Redesigning a minibinder against a tail assembly chaperone

The target is a tail assembly chaperone from Microbacteriaceae, or possibly one domain of it: MATTRTTKTATPPEKPRFIVVEYNLHYRTNAGEEIVFNLDVPSGVMEKVAGGDQGEAEMFSAILQGMGDEHTLDQWRKLGFLSEGFPVVMRFFEEFAKLTEASVGESQRSSV

The starting binder has 89 residues: SYIDRTMKLVLLFMKILAALYVVVFDQISKMPDATIEDLEELSKQFLKIYRRLYNIVKKYSDSPEYKEEADRLYREFLREIRRKLREFQ

Folding the sequences together gives this model.
Amino acid sequence: MATTRTTKTATPPEKPRFIVVEYNLHYRTNAGEEIVFNLDVPSGVMEKVAGGDQGEAEMFSAILQGMGDEHTLDQWRKLGFLSEGFPVVMRFFEEFAKLTEASVGESQRSSV
Amino acid sequence: SYIDRTMKLVLLFMKILAALYVVVFDQISKMPDATIEDLEELSKQFLKIYRRLYNIVKKYSDSPEYKEEADRLYREFLREIRRKLREFQ
């Protein structure tokens, strides 16, 4: 089995691949494409996914359809899943949670 | 209300994230070079985001029903993570 040591502590310089501006998560792919995900996902798309009527592939597709336009989703589908595709989805959920917490916290602070 | 609708969406995301975890875990575990350390790191990544969603409901919801659902989902997700890691070993 090959050692995994070559990828850890000798890390190359890191550049931000992700930029968040308001409700937009921007990502620059390894291929140089710029794609944009909408953090303000329509509630109806999320309800469809949560209904549990769909297989795994359909669930992934529905989540992504709520997150980006046709160009963005086409580019995302071309990414290597473990190296780019999955990290993008996880960053999307992380940024969604941050924005939601800030919004709800501000709303509660204002009403108190 | 904005708060109620928001909590409902957050609970929905907790369900989606748990479902996604199972799919991604299974895909990674089938790779010939997958290690328990890889899957533990995956589980930590998911749990970090999941806890953030959970805490939003616990801190800001006025609904005992939403808070109870969040607690149930969290317990179920922790159980799922433990089960998946055990099965891999």

The site is mostly helical. The binder's first helix lies against target residues including Met46, Met59, Phe81 and Phe93, while its second follows the target from Phe86 through Met90 and Ala97 to Val104 and Gln108. All structures and outcomes here come from computation, and none was measured in an experiment. Each variant makes several swaps in the binder and is compared with the best design so far, initially the starting one.

1. What does Y2H/K48N do, when Tyr2 of the first helix hydrogen bonds to the target's Ser103 and Lys48 of the second grazes its Glu94? The prediction is essentially unchanged, and the starting design stays. Neither new residue holds a steady target contact, which suggests that these exchanges with the target contribute little here.

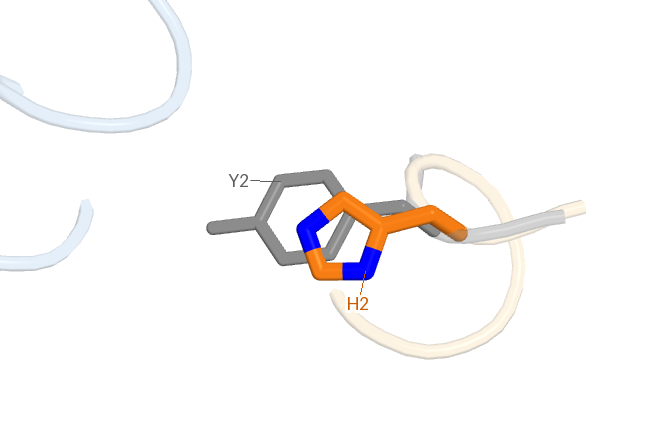
Y2H, with the old binder laid onto the new pose and the old side chain gray, the new orange; no target residue, blue in these close-ups, is near enough to be drawn. Each close-up shows one of several predicted models, with close polar atoms joined by dashes; a bond that most other predictions lack is treated as absent in the text.

2. How does F13Y/A19E/L20R/Y60F fare? Phe13 packs against the target's Met46, Phe93 and Phe96, Ala19 against its Met59, Leu20 against its Phe60, and Tyr60 against its Val104, Gly105 and Gln108. The variant scores far below the start and is dropped. No reliable bound arrangement emerges. Bringing two charges and a hydroxyl onto a greasy face is a likely cause, though no single swap can be blamed.

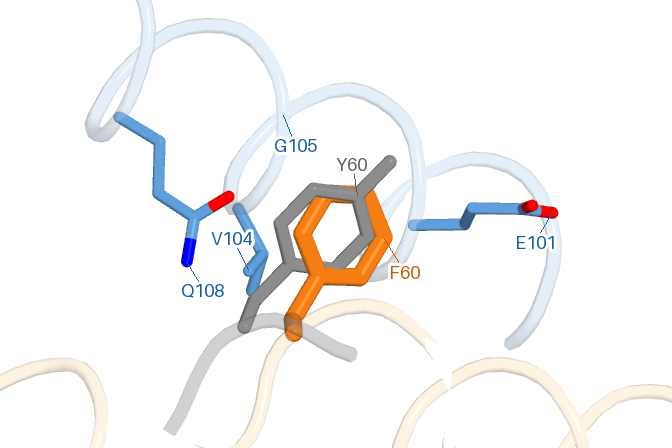
Y60F beside the target's Glu101, Val104, Gly105 and Gln108.

3. What about V10T/F13L, in the first helix? Val10 only brushes the target's Thr100, while Phe13 spans its Met46, Phe93 and Phe96. The pair is predicted to impair binding and is set aside. Leu13 keeps both aromatic partners but loses Met46, and Thr10 still brushes Thr100. Either the smaller side chain at 13 or the added polarity at 10 could be responsible.

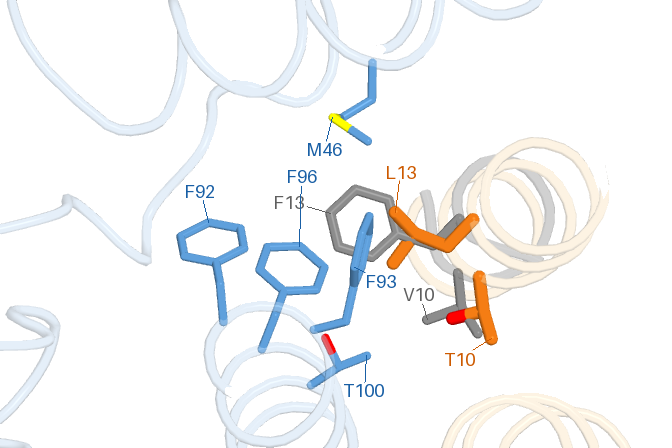
F13L and V10T with the target's Met46, Phe93, Phe96 and Thr100.

4. And if the same Phe13 swap joins one at Lys8, which has no steady target contact, in K8R/F13L? The variant scores about level and is not adopted. Leu13 again loses the target's Met46, Arg8 finds no partner, and Tyr2 gains the target's Ser107. Leucine therefore seems tolerable at 13, casting some suspicion on V10T in the previous variant.

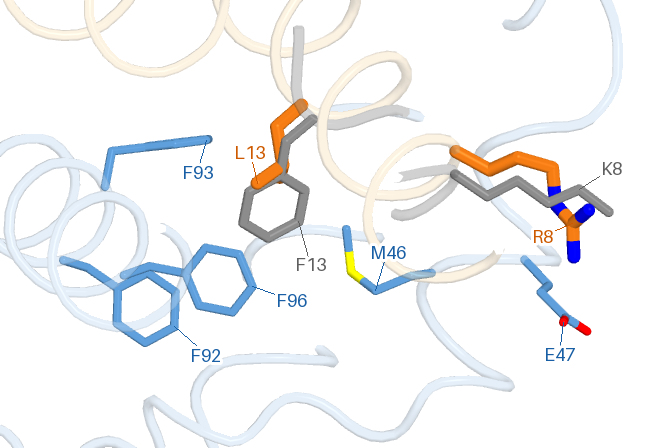
F13L and K8R near the target's Met46, Glu47, Phe93 and Phe96.

5. Where does F13M/L17I/D33Y/I49Y lead? Phe13 and Leu17 share the target's Phe93, Asp33 sits in a loop without a target partner, and Ile49 in the second helix covers the target's Met90, Phe93 and Glu94. The calculation disfavors the set, so it is discarded. Met13 loses Met46, Ile17 keeps Phe93, and Tyr33 stays unengaged. Tyr49 hydrogen bonds to Glu94 but leaves Phe93, perhaps a poor exchange for nonpolar packing.

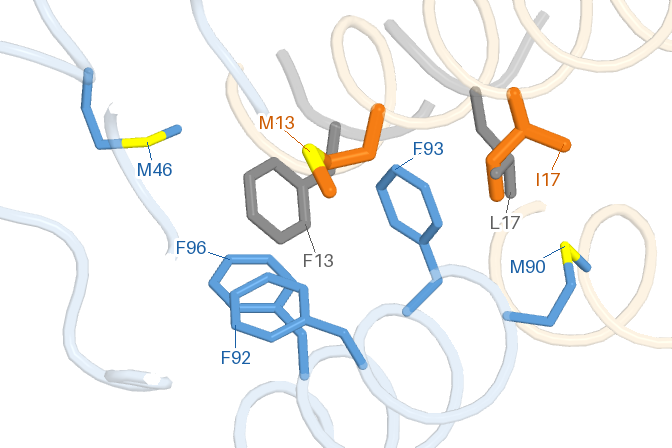
F13M and L17I among the target's Met46, Met90, Phe93 and Phe96.

6. What follows from L12F/K48R, given that Leu12 rests on the target's Met46 and Ala50, and Lys48 skims its Glu94? This variant comes out ahead in the prediction and becomes the best design so far. Neither new side chain has a steady target contact in this model. Ile16 gains the target's Phe93 and Leu20 its Phe81, while Met31 loses its Leu82 and Arg52 loses a salt bridge to its Glu101. The helices may settle differently, but the contacts offer no clear explanation.

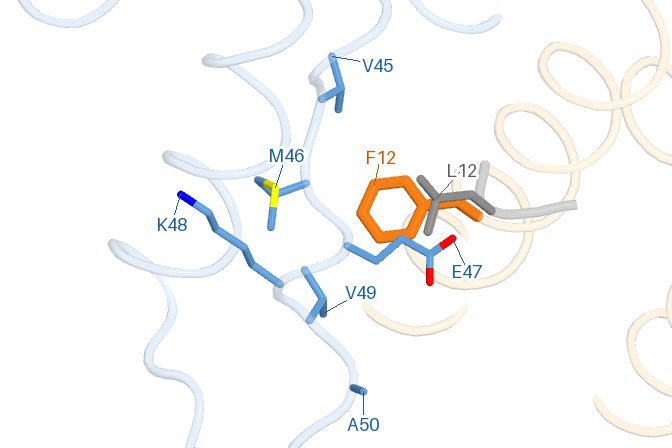
L12F near the target's Met46, Val49 and Ala50.

7. How do the larger rings of L9W/L42Y fare? Leu9 now lies against the target's Val41 and Phe96, and Leu42 against its Phe86. They are expected to hurt and are not kept. Tyr42 retains Phe86, but Trp9 moves to the target's Ser43, Met46 and Glu47, and Leu53 also loses Phe96. Weaker packing around Phe96 may contribute.

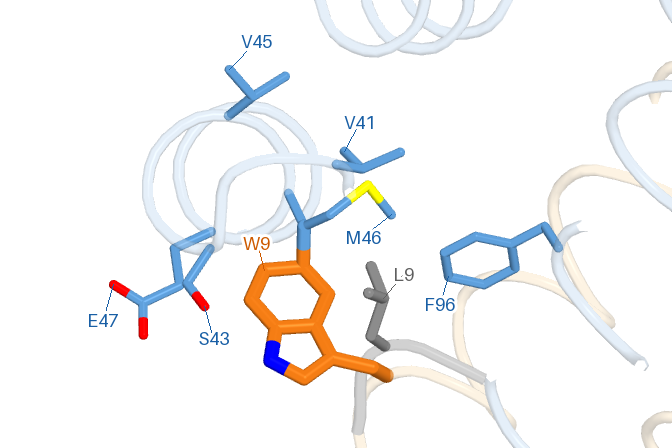
L9W with the target's Val41, Ser43, Met46, Glu47 and Phe96.

8. What happens with Q27E/L53F, where Gln27 meets the target's Phe81 and Leu53 its Phe96 and Ala97? The calculation shows no real preference, and neither swap is retained. Phe53 adds the target's Phe93, but Glu27 loses contact and Arg52 approaches the target's like-charged Lys98. Gains and losses may cancel.

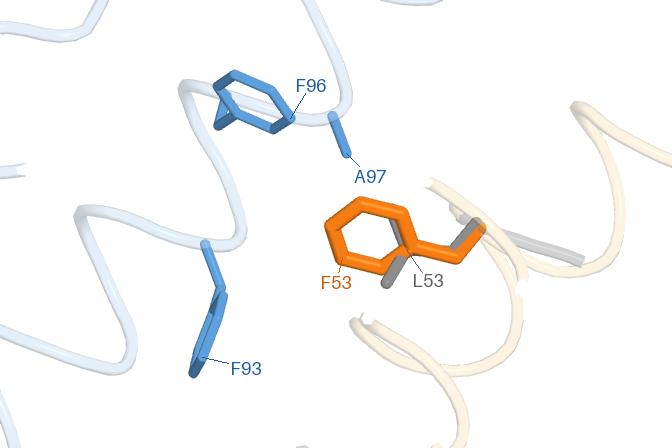
L53F against the target's Phe93, Phe96 and Ala97.

9. What comes of the polar pair L9H/I28R? Leu9 contacts the target's Val41 and Phe96, and Ile28 lightly touches its Leu82. The variant falls behind in the prediction and is dropped. Arg28 does pack against Leu82, but His9 trades both partners for the target's Met46. As with tryptophan, leaving that nonpolar patch is a possible cost.

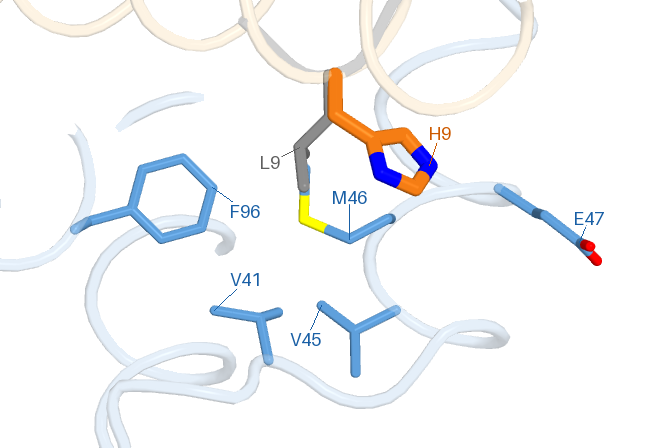
L9H near the target's Val41, Met46 and Phe96.

10. How does K8E/V24L/L42D/Y60K turn out? Lys8 has no steady partner, Val24 touches the target's Phe81 and Phe86, Leu42 its Phe86, and Tyr60 its Glu101, Val104, Gly105 and Gln108. Predicted binding is greatly impaired, and the variant is rejected. Glu8 reaches the target's Met46, Leu24 loses Phe81, Asp42 abandons Phe86 for a salt bridge with the target's Arg5, and Lys60 keeps only Val104 and Gln108. New polar contacts apparently cannot repay the lost packing.

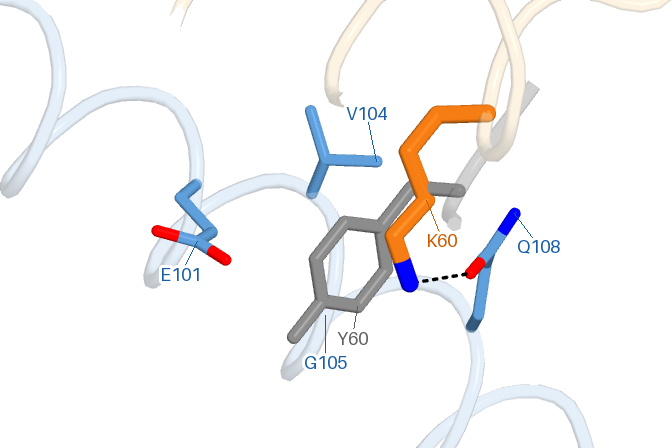
Y60K beside the target's Glu101, Val104, Gly105 and Gln108.

11. What of the uncharged set L20M/Q27Y/Q45L/Y60L? Leu20 and Gln27 contact the target's Phe81, Gln45 grazes its Phe86 and Met90, and Tyr60 covers its Glu101 to Gln108 stretch. The result is a near tie in the prediction, so nothing is carried forward. Met20 shifts to the target's Val89, Tyr27 adds its Leu82, and Leu45 packs more fully. Leu60 covers less but keeps the backbone hydrogen bond to Gln108, suggesting that a ring is not essential there.

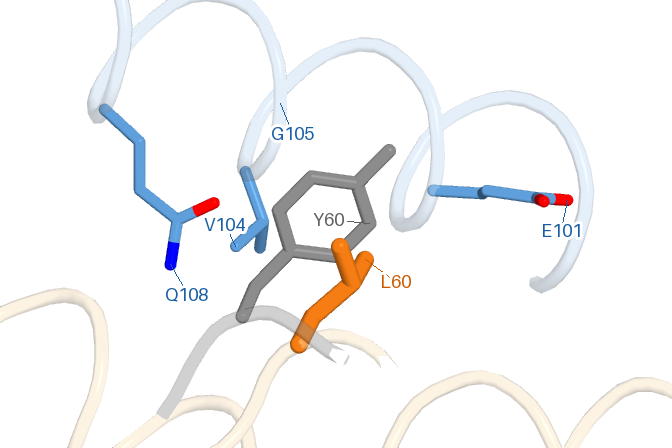
Y60L with the target's Glu101, Val104, Gly105 and Gln108.

12. What does L9I/I49A do, with Leu9 on the target's Val41 and Phe96, and Ile49 on its Met90, Phe93 and Glu94? It scores far below the best design so far and is discarded. Ile9 moves to the target's Met46, while Ala49 loses Phe93 and hardly reaches the other two. A methyl group probably leaves a gap at this central position, although the swap at 9 may share the cost.

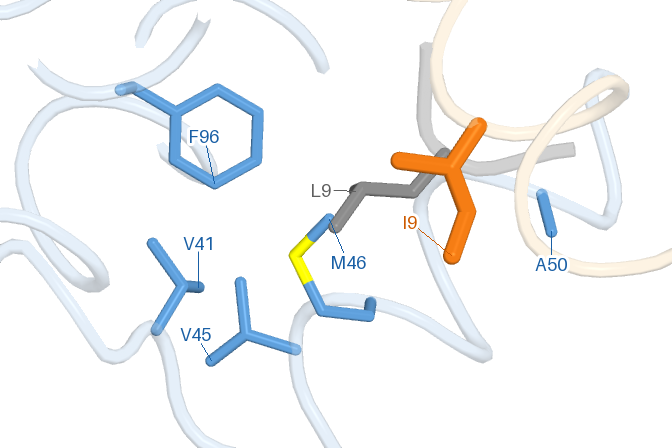
L9I near the target's Val41, Met46 and Phe96.

13. And L9Y/F46D, which replaces that same Leu9 along with Phe46, a partner of the target's Phe86 and Met90? The prediction hardly moves, and the pair is not adopted. Tyr9 packs against the target's Ser43 and Met46 and hydrogen bonds to Ser43; Asp46 keeps only Met90. The new bond may offset lost packing. Leaving Val41 and Phe96 evidently need not bring a net penalty.

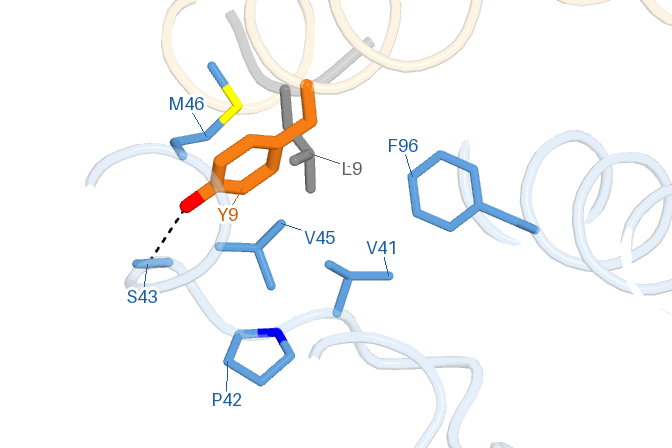
L9Y among the target's Val41, Ser43, Met46 and Phe96.

14. What should we expect of A19G/D38E, one swap in each helix, when neither old residue now has a steady target contact? The pair is predicted to improve binding greatly and becomes the best design so far. Gly19 just brushes the target's Glu56, and Glu38 its Arg5, too little to explain the gain. Glycine might let the helix sit closer, and the longer acid might sense the arginine's charge, but both ideas are speculative.

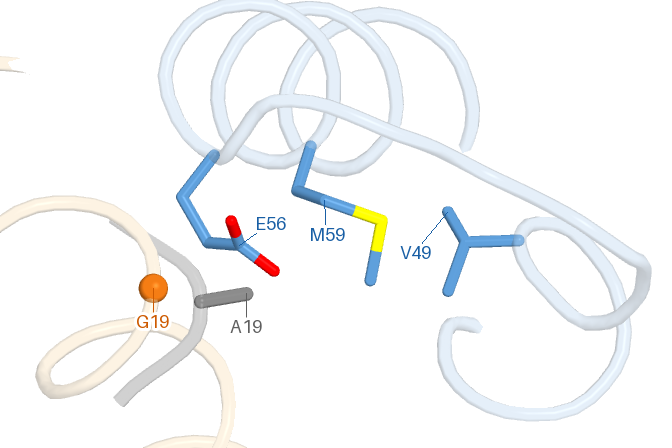
A19G facing the target's Val49, Glu56 and Met59.

15. How does V23W/M31Q/Q45S/I49V compare? Val23 touches the target's Phe81, Met31 in the loop skims its Leu82, Gln45 skims its Met90, and Ile49 covers its Met90, Phe93 and Glu94. The calculation favors this variant, and all four swaps are carried forward. Trp23 adds the target's Glu56 and Ala57 while keeping Phe81, though Val24 and Gln27 lose that ring and Ile28 loses Leu82. Val49 retains all three partners, and Gln31 and Ser45 remain peripheral. Tryptophan's broad surface plausibly helps, but it is not tested alone.

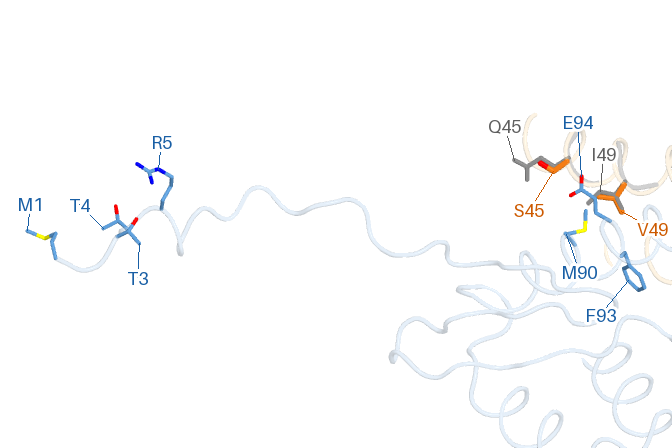
I49V and Q45S with the target's Arg5, Met90, Phe93 and Glu94.

16. What does R5D/D62L change, given that the binder's Arg5 grazes the target's Ser43 and Met46, and its loop residue Asp62 grazes the target's Gln108? The variant scores about the same and is not kept. Both replacements make the same faint contacts, so charge at these edges seems to matter little.

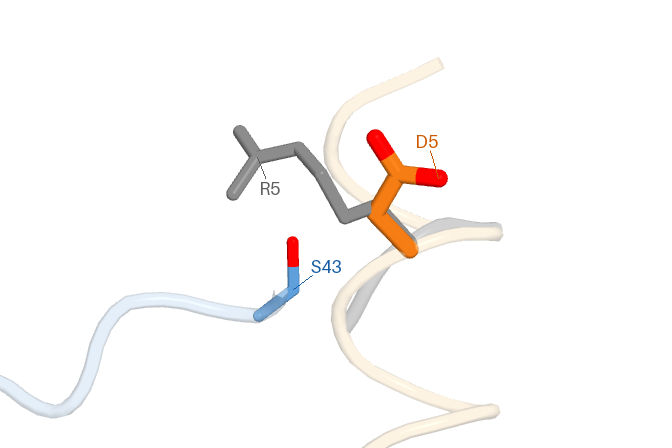
R5D beside the target's Ser43.

17. Where does F46K/I56F land? In the second helix, Phe46 lies on the target's Phe86 and Met90, and Ile56 on its Ala97, Thr100 and Glu101. The pair is expected to hurt severely and is dropped. Lys46 keeps both partners, Phe56 trades Ala97 for the target's Val104, and Tyr2 loses its hold on the target's Ser103, Val104 and Ser107. Since aspartate at 46 was tolerated in variant 13, crowding by the new ring is a reasonable suspect, though lysine is not cleared.

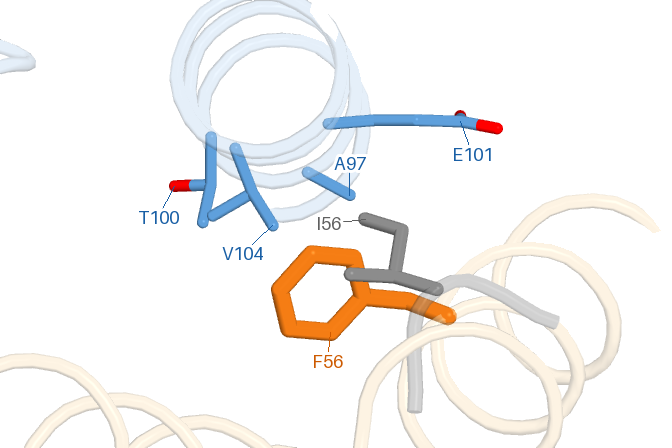
I56F against the target's Ala97, Thr100, Glu101 and Val104.

The best design overall is variant 15, which carries L12F/A19G/V23W/M31Q/D38E/Q45S/K48R/I49V and scores far above the start, with a confidently predicted interface: SYIDRTMKLVLFFMKILAGLYVWVFDQISKQPDATIEELEELSKSFLRVYRRLYNIVKKYSDSPEYKEEADRLYREFLREIRRKLREFQ

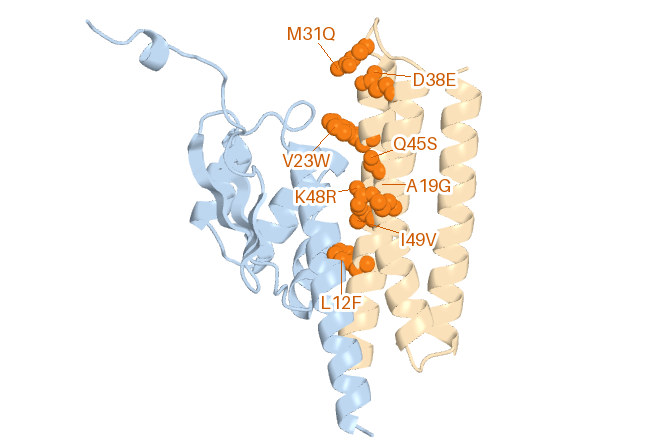
The final complex, with the target pale blue, the binder pale orange and the side chains that differ from the start as orange spheres.

The predictions favor a broad nonpolar face on this target. In the final model, the binder's Leu9, Phe13, Ile16, Leu17, Val49 and Leu53 gather around the target's Phe93 and Phe96, and Phe12 covers its Met46 and Val49. Binder position 49 appears to suit valine or isoleucine, while 13 can accept leucine. Trp23 and Leu20 cover the target's Phe81, with Val24, Leu42 and Phe46 on its Phe86. At the other end, Ile56 fits against the target's Ala97 and Thr100, and tyrosine or perhaps leucine at 60 covers its Val104. Glycine at 19 and glutamate at 38 are favored as a pair, and Arg48 forms a salt bridge with the target's Glu94.

The calculation disfavors variants that put charges at binder positions 19 and 20 or at 42 and 60, alanine or tyrosine at 49, or phenylalanine at 56 with lysine at 46, and no replacement for Leu9 comes out ahead. Because the swaps always come in groups, these are cautions about combinations more than verdicts on single residues.